Designing a minibinder against UPF0235 protein DPC56_07235

The target is UPF0235 protein DPC56_07235 from Methanobacteriales.

Target sequence: MGIREDSDGVLVDIEVSVGSSKFEIGDYNPWRERLEVKVKSPPSKGKANKELIKEFSNIFEKEVKIIHGIKSPYKTLRIKKINKSDFIKKLKLEKVIKRGSA

Starting binder sequence: MREVLEELLRLIEEAAEMFRERGPELREAYEEAEEIAREARRMLRRGELPREAVLEIYIQFISLILDDDEVIDYFYGKYDDALEEFEERLTQ

Predicted complex (target, then binder):
Amino acid sequence: MGIREDSDGVLVDIEVSVGSSKFEIGDYNPWRERLEVKVKSPPSKGKANKELIKEFSNIFEKEVKIIHGIKSPYKTLRIKKINKSDFIKKLKLEKVIKRGSA
Amino acid sequence: MREVLEELLRLIEEAAEMFRERGPELREAYEEAEEIAREARRMLRRGELPREAVLEIYIQFISLILDDDEVIDYFYGKYDDALEEFEERLTQ
Repeated sequence: MGIREDSDGVLVDIEVSVGSSKFEIGDYNPWRERLEVKVKSPPSKGKANKELIKEFSNIFEKEVKIIHGIKSPYKTLRIKKINKSDFIKKLKLEKVIKRGSA
Repeated sequence: MREVLEELLRLIEEAAEMFRERGPELREAYEEAEEIAREARRMLRRGELPREAVLEIYIQFISLILDDDEVIDYFYGKYDDALEEFEERLTQ
């Protein structure tokens, strides 16, 4: 499962597309088990990672870190002090997640 | 893990020096870098180096250097291969 909870918060697996016209959290892809995320930054020099942390932290008002995939489009984010249910509700993923698990 | 943490500590110390040289505007980043370095030094003295604890040091360091564009460019430029190797050795 690409969205999971531990004692410190939520871990979310994402797939990043770079060079977009705007930052956008897209849909959860149940086949890839990843949340699709578009960033404005180019892929090199850590700029995409900076944008991801900034934007996710602004949305959830929580500490966000990248714990895997620093140099890959396939990354894992850790968002502290939030549970899986609130994460899903905040991003309005209830239907996508339910459809994927059915 | 000792060798990995020792090399990581050297990078953390370099980042701390860069923040210090940049002046008081980056004082919080400098203090954070010094705190991470102190924890790494404590781990090395104790000899308790589980992969998960070393991984947490790495995660904290990466998050620190992402807050400043000049530091991002420096580390991803000069230490690109080392950063990739850290991730490979500390994660699956």

All structures and binding effects described here are computed predictions rather than measurements.

Variant 1. Together, L66F and D73S are predicted to impair binding relative to the starting design, the first incumbent. Leu66, on binder helix 3, rests against target Asn49 and Ile53, while Asp73, on helix 4, forms a salt bridge with target Lys47. The variant cannot be placed reliably on the target. Phenylalanine may crowd the leucine's site and serine cannot supply the charge, but their effects are not separable here.

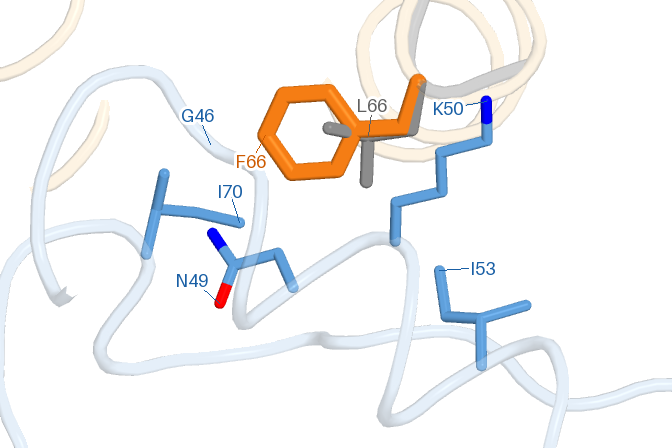
L66F laid onto the earlier design's pose, with the old side chain gray, the new one orange and target residues, including Asn49 and Ile53, blue. Only one of the repeated predictions is pictured each time, with dashes for its possible hydrogen bonds; the text counts only contacts that most of the models share.

Variant 2. D80E leaves predicted binding about the same, and the incumbent stays. Asp80 on binder helix 4 makes a salt bridge with target Lys71, whereas the longer glutamate simply lies against that lysine. Keeping a negative charge and some contact nearby may make up for the lost bridge.

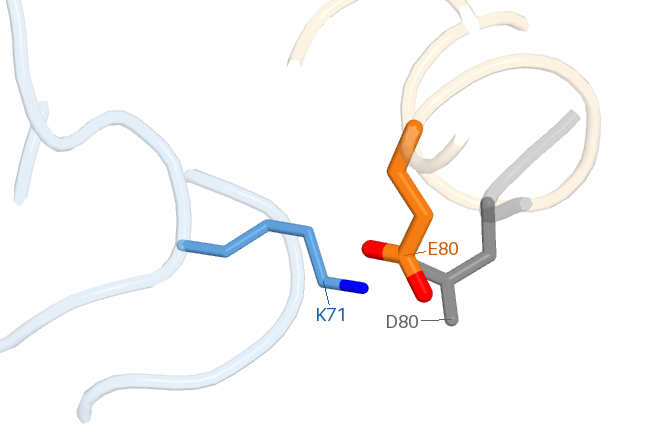
D80E beside target Lys71.

Variant 3. I72A underperforms in silico. Binder Ile72, on helix 4, covers Gly46 and Lys50 of the target helix, and the alanine variant has no dependable binding mode. Glycine leaves the helix surface open to a bulky nonpolar partner, and alanine is probably too short to fill that space.

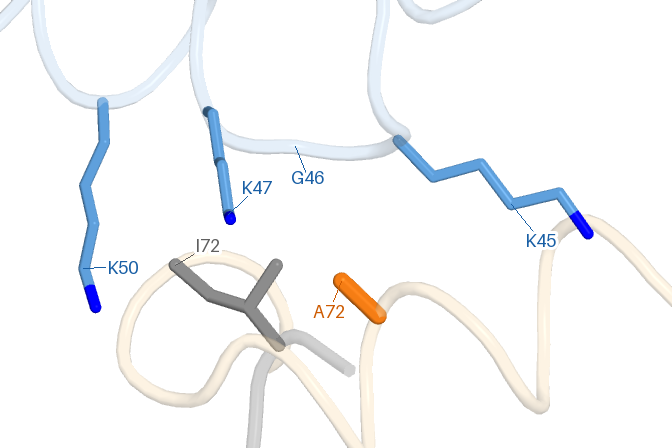
I72A with target Lys45, Gly46, Lys47 and Lys50.

Variant 4. With E84N, predicted binding is essentially unchanged, and the change is not kept. Glu84 on binder helix 4 leans on target Lys71, which the shorter, neutral asparagine only grazes. This contact seems to contribute little, perhaps because binder Asp80 already pairs with the same lysine.

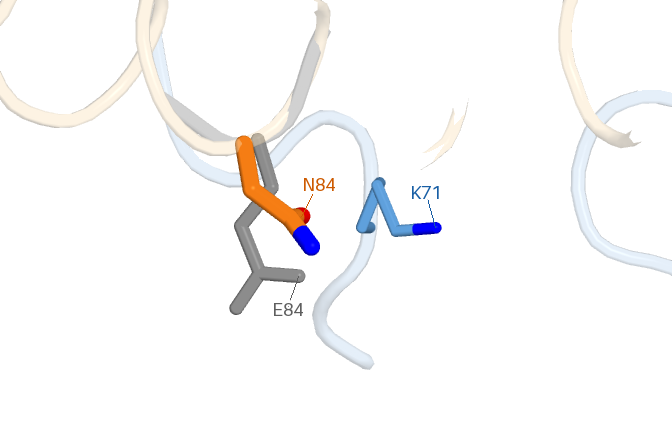
E84N next to target Lys71.

Variant 5. D80P brings a predicted loss. It removes the acid that pairs with target Lys71, and the resulting complex is too uncertain to interpret. Since glutamate is tolerated here without a salt bridge, the cost may lie mainly in the backbone: proline lacks an amide hydrogen and could distort binder helix 4.

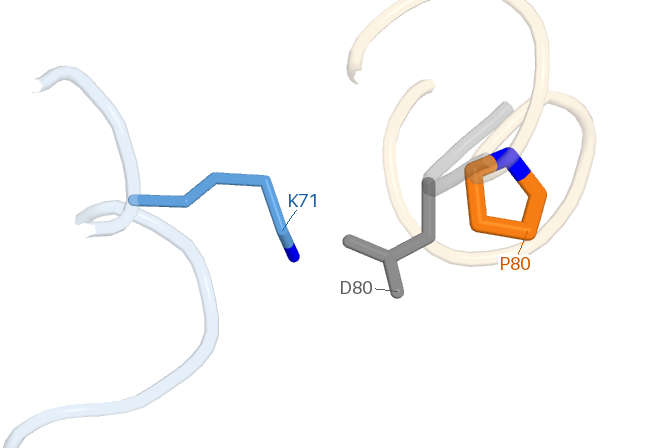
D80P superimposed on the earlier design's pose, near target Lys71.

Variant 6. E87W is predicted to diminish binding. Glu87 on binder helix 4 lies along target His68, Gly69 and Ile70 and hydrogen-bonds to the backbone of the last two. No trustworthy placement emerges for the variant. Tryptophan cannot reproduce the carboxylate's role as a hydrogen-bond acceptor, and its ring may be too large for this target loop.

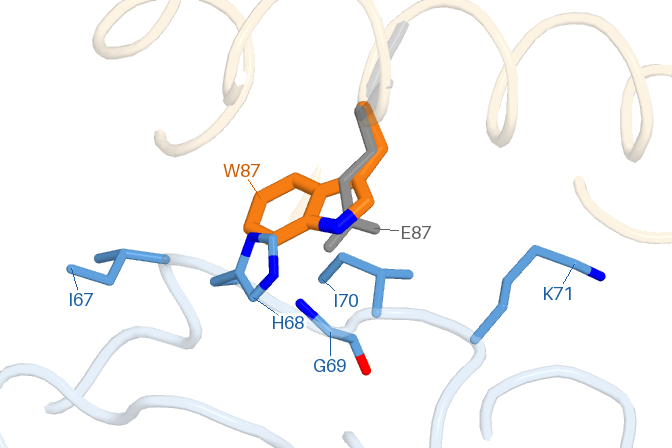
E87W overlaid on the earlier design's pose, with target His68, Gly69 and Ile70.

Variant 7. L66E also underperforms in silico. A charged side chain replaces the leucine that meets target Asn49 and Ile53, and the new contacts are uncertain. Although the target helix carries several lysines, this spot plausibly prefers a hydrocarbon, since partly burying a carboxylate means stripping away its water.

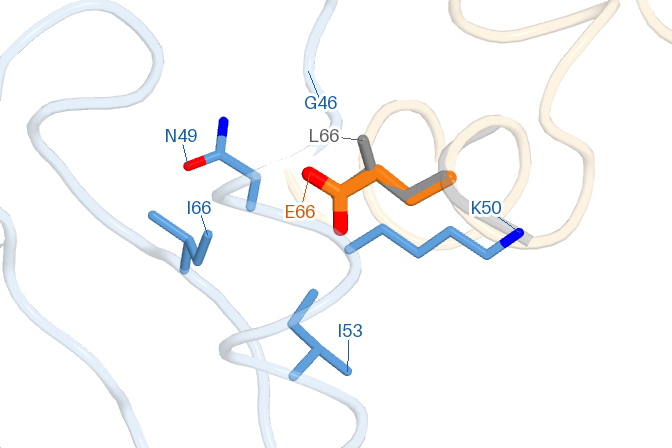
L66E set onto the earlier design's pose, facing target Asn49, Lys50 and Ile53.

Variant 8. Q60D is predicted to improve binding, and this variant becomes the incumbent. Gln60 on binder helix 3 only brushes target Lys65, but aspartate forms a salt bridge with it. The likely benefit is that a marginal neutral contact becomes a charge pair with the target strand.

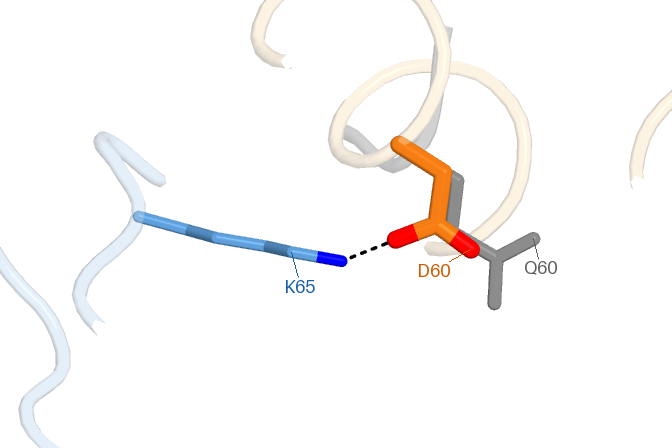
Q60D beside target Lys65.

Variant 9. Combining D68Q and E87Q gives a large predicted loss against the new incumbent. Binder Asp68 sits in a loop without lasting target contact, while Glu87 holds the backbone of target Gly69 and Ile70. The variant's position on the target is unresolved. Removing two negative charges may be costly against a lysine-rich surface, though this comparison alone cannot apportion the effect.

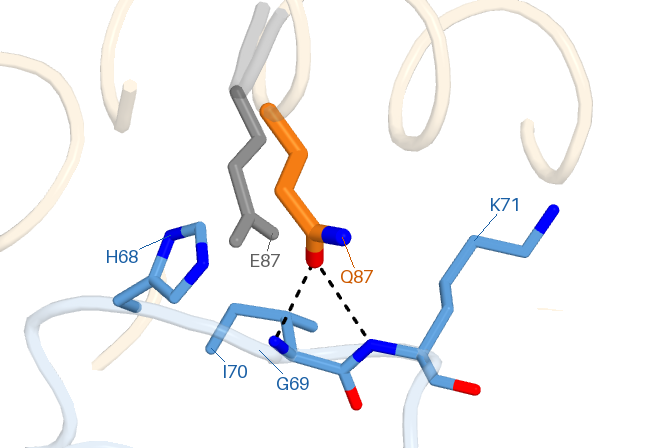
E87Q with target His68, Gly69, Ile70 and Lys71.

Variant 10. E87Q alone is predicted to impair binding, less severely than the pair, which suggests that D68Q adds to the preceding loss. Again the complex is not reliably modelled. Glutamine has nearly the shape of glutamate, so bulk cannot explain both substitutions tried at 87. The backbone of target Gly69 and Ile70 appears to favor a charged acceptor.

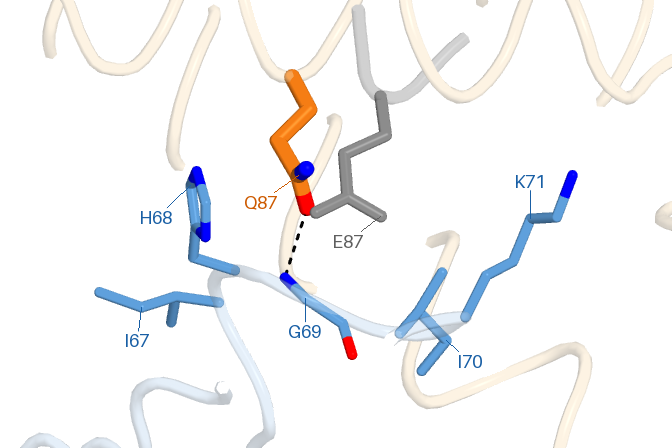
E87Q alongside the target segment from Ile67 to Lys71.

Variant 11. I59W underperforms by a wide margin in silico. Ile59 on binder helix 3 nestles against Lys65 and Ile67 of the target strand, and the tryptophan variant finds no convincing fit. Its ring probably needs more room than this site offers and could hold the helix away from the strand.

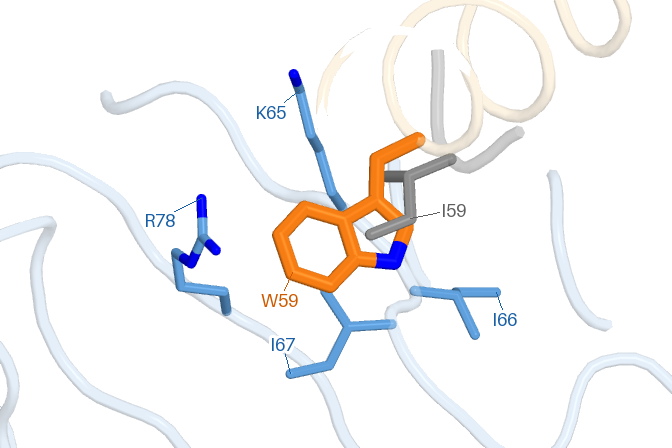
I59W with target Lys65, Ile66, Ile67 and Arg78.

Variant 12. S63G with I72A is predicted to diminish binding sharply. In the incumbent, Ser63 on helix 3 touches target Lys65, and Ile72 covers target Gly46 and Lys50. Both side chains shrink, and the bound arrangement becomes uncertain. The loss exceeds that of I72A alone in the starting design, so glycine may add a cost by removing contact or loosening the helix.

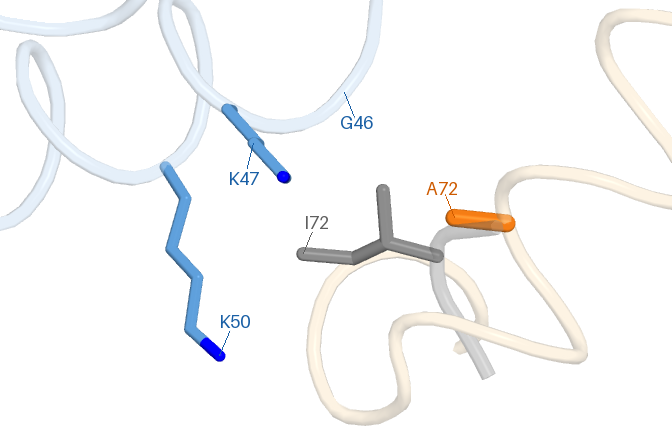
I72A facing target Gly46, Lys47 and Lys50.

Variant 13. S63N yields a large predicted gain and joins Q60D in the incumbent. Asparagine keeps the serine's contact with target Lys65 and adds a hydrogen bond to the backbone of target Ile66. Its longer reach plausibly lets it fasten binder helix 3 to the strand. Elsewhere, binder Asp80 gains packing against target Lys71, while binder Glu87 loses its packing against target Gly69.

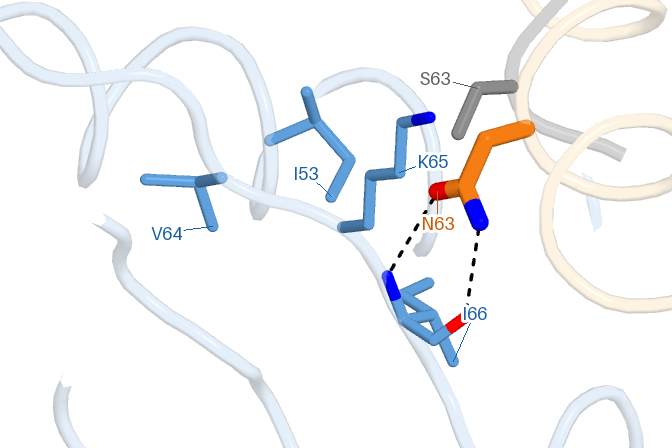
S63N with target Ile53, Val64, Lys65 and Ile66.

Variant 14. For N63G and I72S together, the predicted loss is large. Glycine removes the side chain that bonds to target Ile66, and serine puts a small polar group where isoleucine covers target Gly46 and Lys50. No clear binding mode remains. Earlier results suggest that both positions matter, but neither change is isolated here.

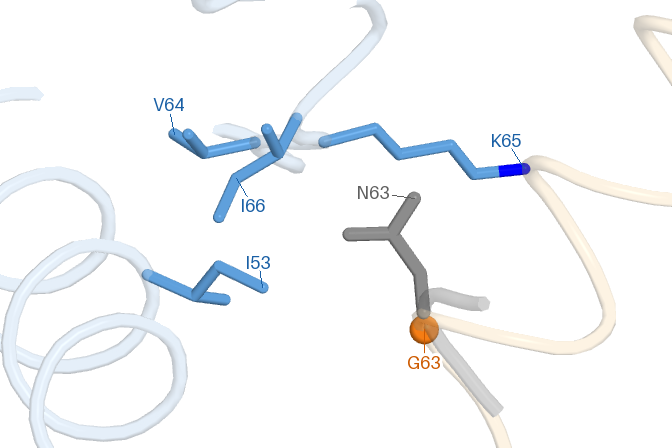
N63G near target Val64, Lys65 and Ile66.

Variant 15. D60Q plus I62W is predicted to impair binding severely. Restoring glutamine gives up the salt bridge to target Lys65. On binder helix 3, Trp62 contacts target Ile70 as the isoleucine does, and binder Tyr58 and Leu83 pick up contacts with target Ile70 and Lys71, respectively. Added contact therefore need not mean a better design. The missing bridge probably contributes, given variant 8, while the tryptophan's share is unknown.

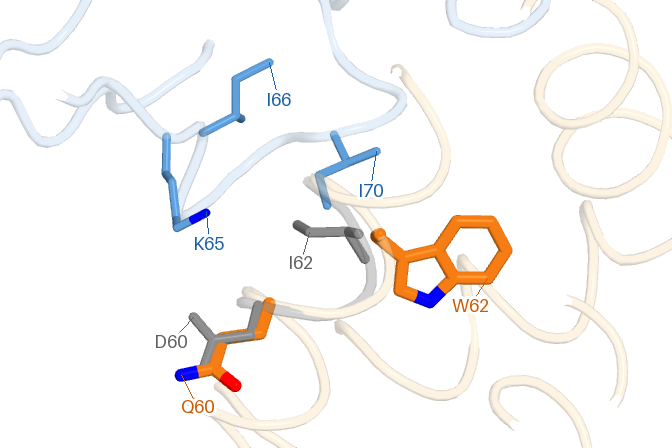
I62W and D60Q with target Lys65, Ile66 and Ile70.

Variant 16. The variant carrying Y58F and D67K outperforms the incumbent in silico, and both helix 3 changes are carried forward. Either aromatic residue at 58 only skims target Ile70, and neither residue at 67 holds a steady target contact. Packing against Ile70 is gained by binder Glu87 and lost by binder Tyr76. These contacts do not explain the result, and neither change can be credited alone.

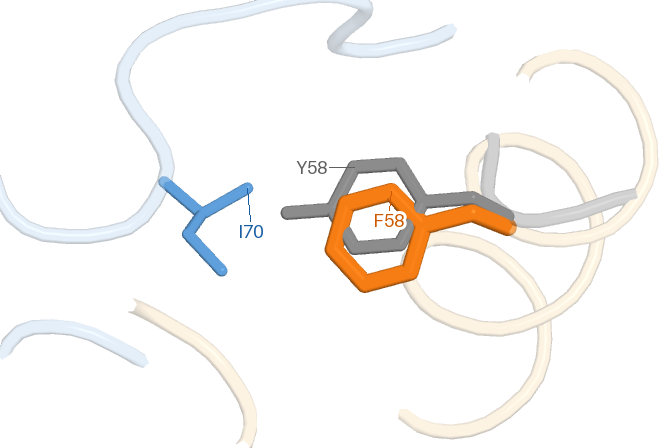
Y58F beside target Ile70.

Variant 17. L66V results in a predicted loss. In the incumbent, Leu66 now spans target Gly46, Asn49 and Lys50, whereas valine reaches only Lys50. Being nonpolar seems insufficient here: valine is shorter and less suited to a helix, so leucine's length and shape probably matter too.

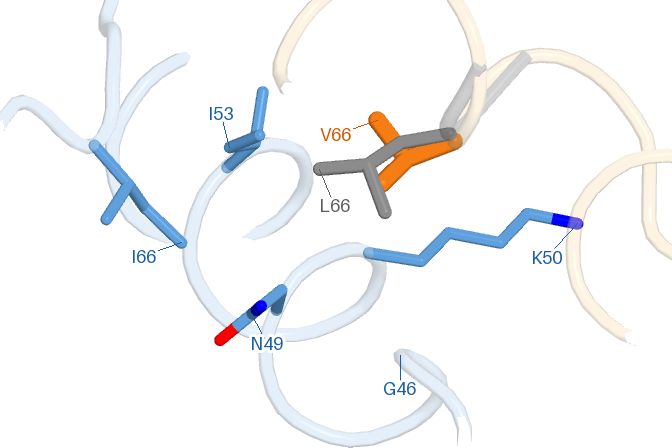
L66V with target Gly46, Asn49, Lys50 and Ile53.

Variant 18. I62L paired with L66D underperforms heavily in silico. The changes affect the isoleucine against target Ile70 and the leucine against target Gly46, Asn49 and Lys50, and the new contacts cannot be assigned with confidence. Aspartate is both short and charged, so it may combine the drawbacks of valine and glutamate at 66, although a cost from I62L cannot be excluded.

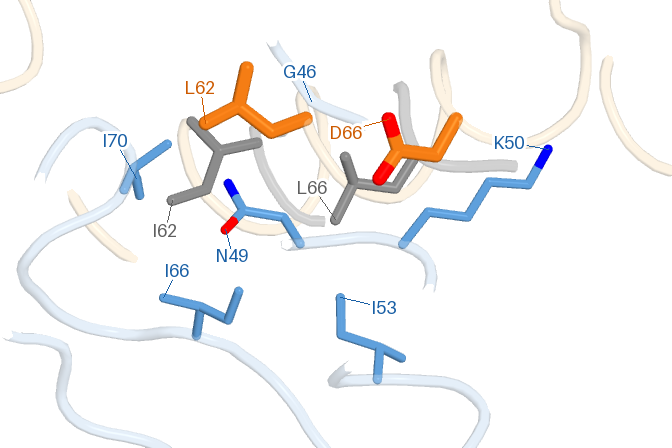
L66D and I62L with target Gly46, Asn49, Lys50 and Ile70.

The best design overall is variant 16, which carries Y58F, Q60D, S63N and D67K. It far outperforms the starting design in silico, and its interface is modelled with confidence.

Final binder sequence: MREVLEELLRLIEEAAEMFRERGPELREAYEEAEEIAREARRMLRRGELPREAVLEIFIDFINLILKDDEVIDYFYGKYDDALEEFEERLTQ

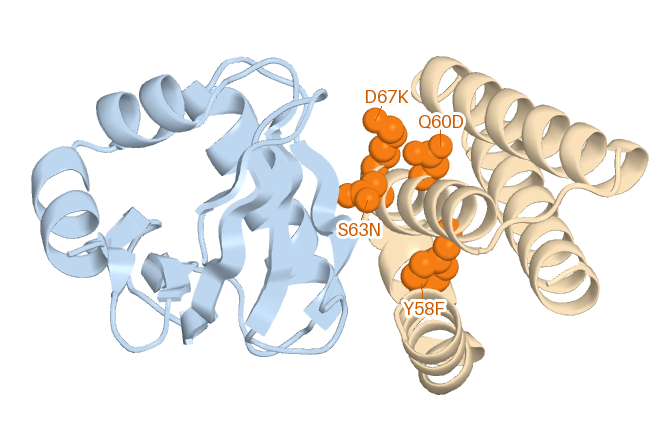
The whole final complex, with the target pale blue, the binder pale orange and the side chains that differ from the start as orange spheres.

Against this target, the predictions favor two helices that combine well-fitted nonpolar side chains with acidic ones. Binder Ile59 meets target Ile67, Ile62 meets target Ile70, and Leu66 and Ile72 cover the target helix around Gly46 and Lys50. Medium-sized aliphatic residues appear to suit these sites, though position 62 is never varied alone. Binder Tyr76 adds contact with that helix and a hydrogen bond to target Asn49, but is untested.

Among polar contacts, the predictions favor Asn63 for the backbone of target Ile66, Glu87 for the backbone of target Gly69 and Ile70, and Asp60 opposite target Lys65. Binder Glu56, Asp69 and Asp73 pair with target Arg78, Lys50 and Lys47, respectively, although no variant isolates their value. Binder positions 80 and 84, facing target Lys71, tolerate modest polar changes.

The predictions argue against tryptophan at binder position 59 or 87, a neutral replacement for Glu87, a shorter or acidic residue at 66, a small one at 72, and proline at 80. Glycine at 63 and removal of the Asp68 charge also look unfavorable, on the weaker evidence of paired changes.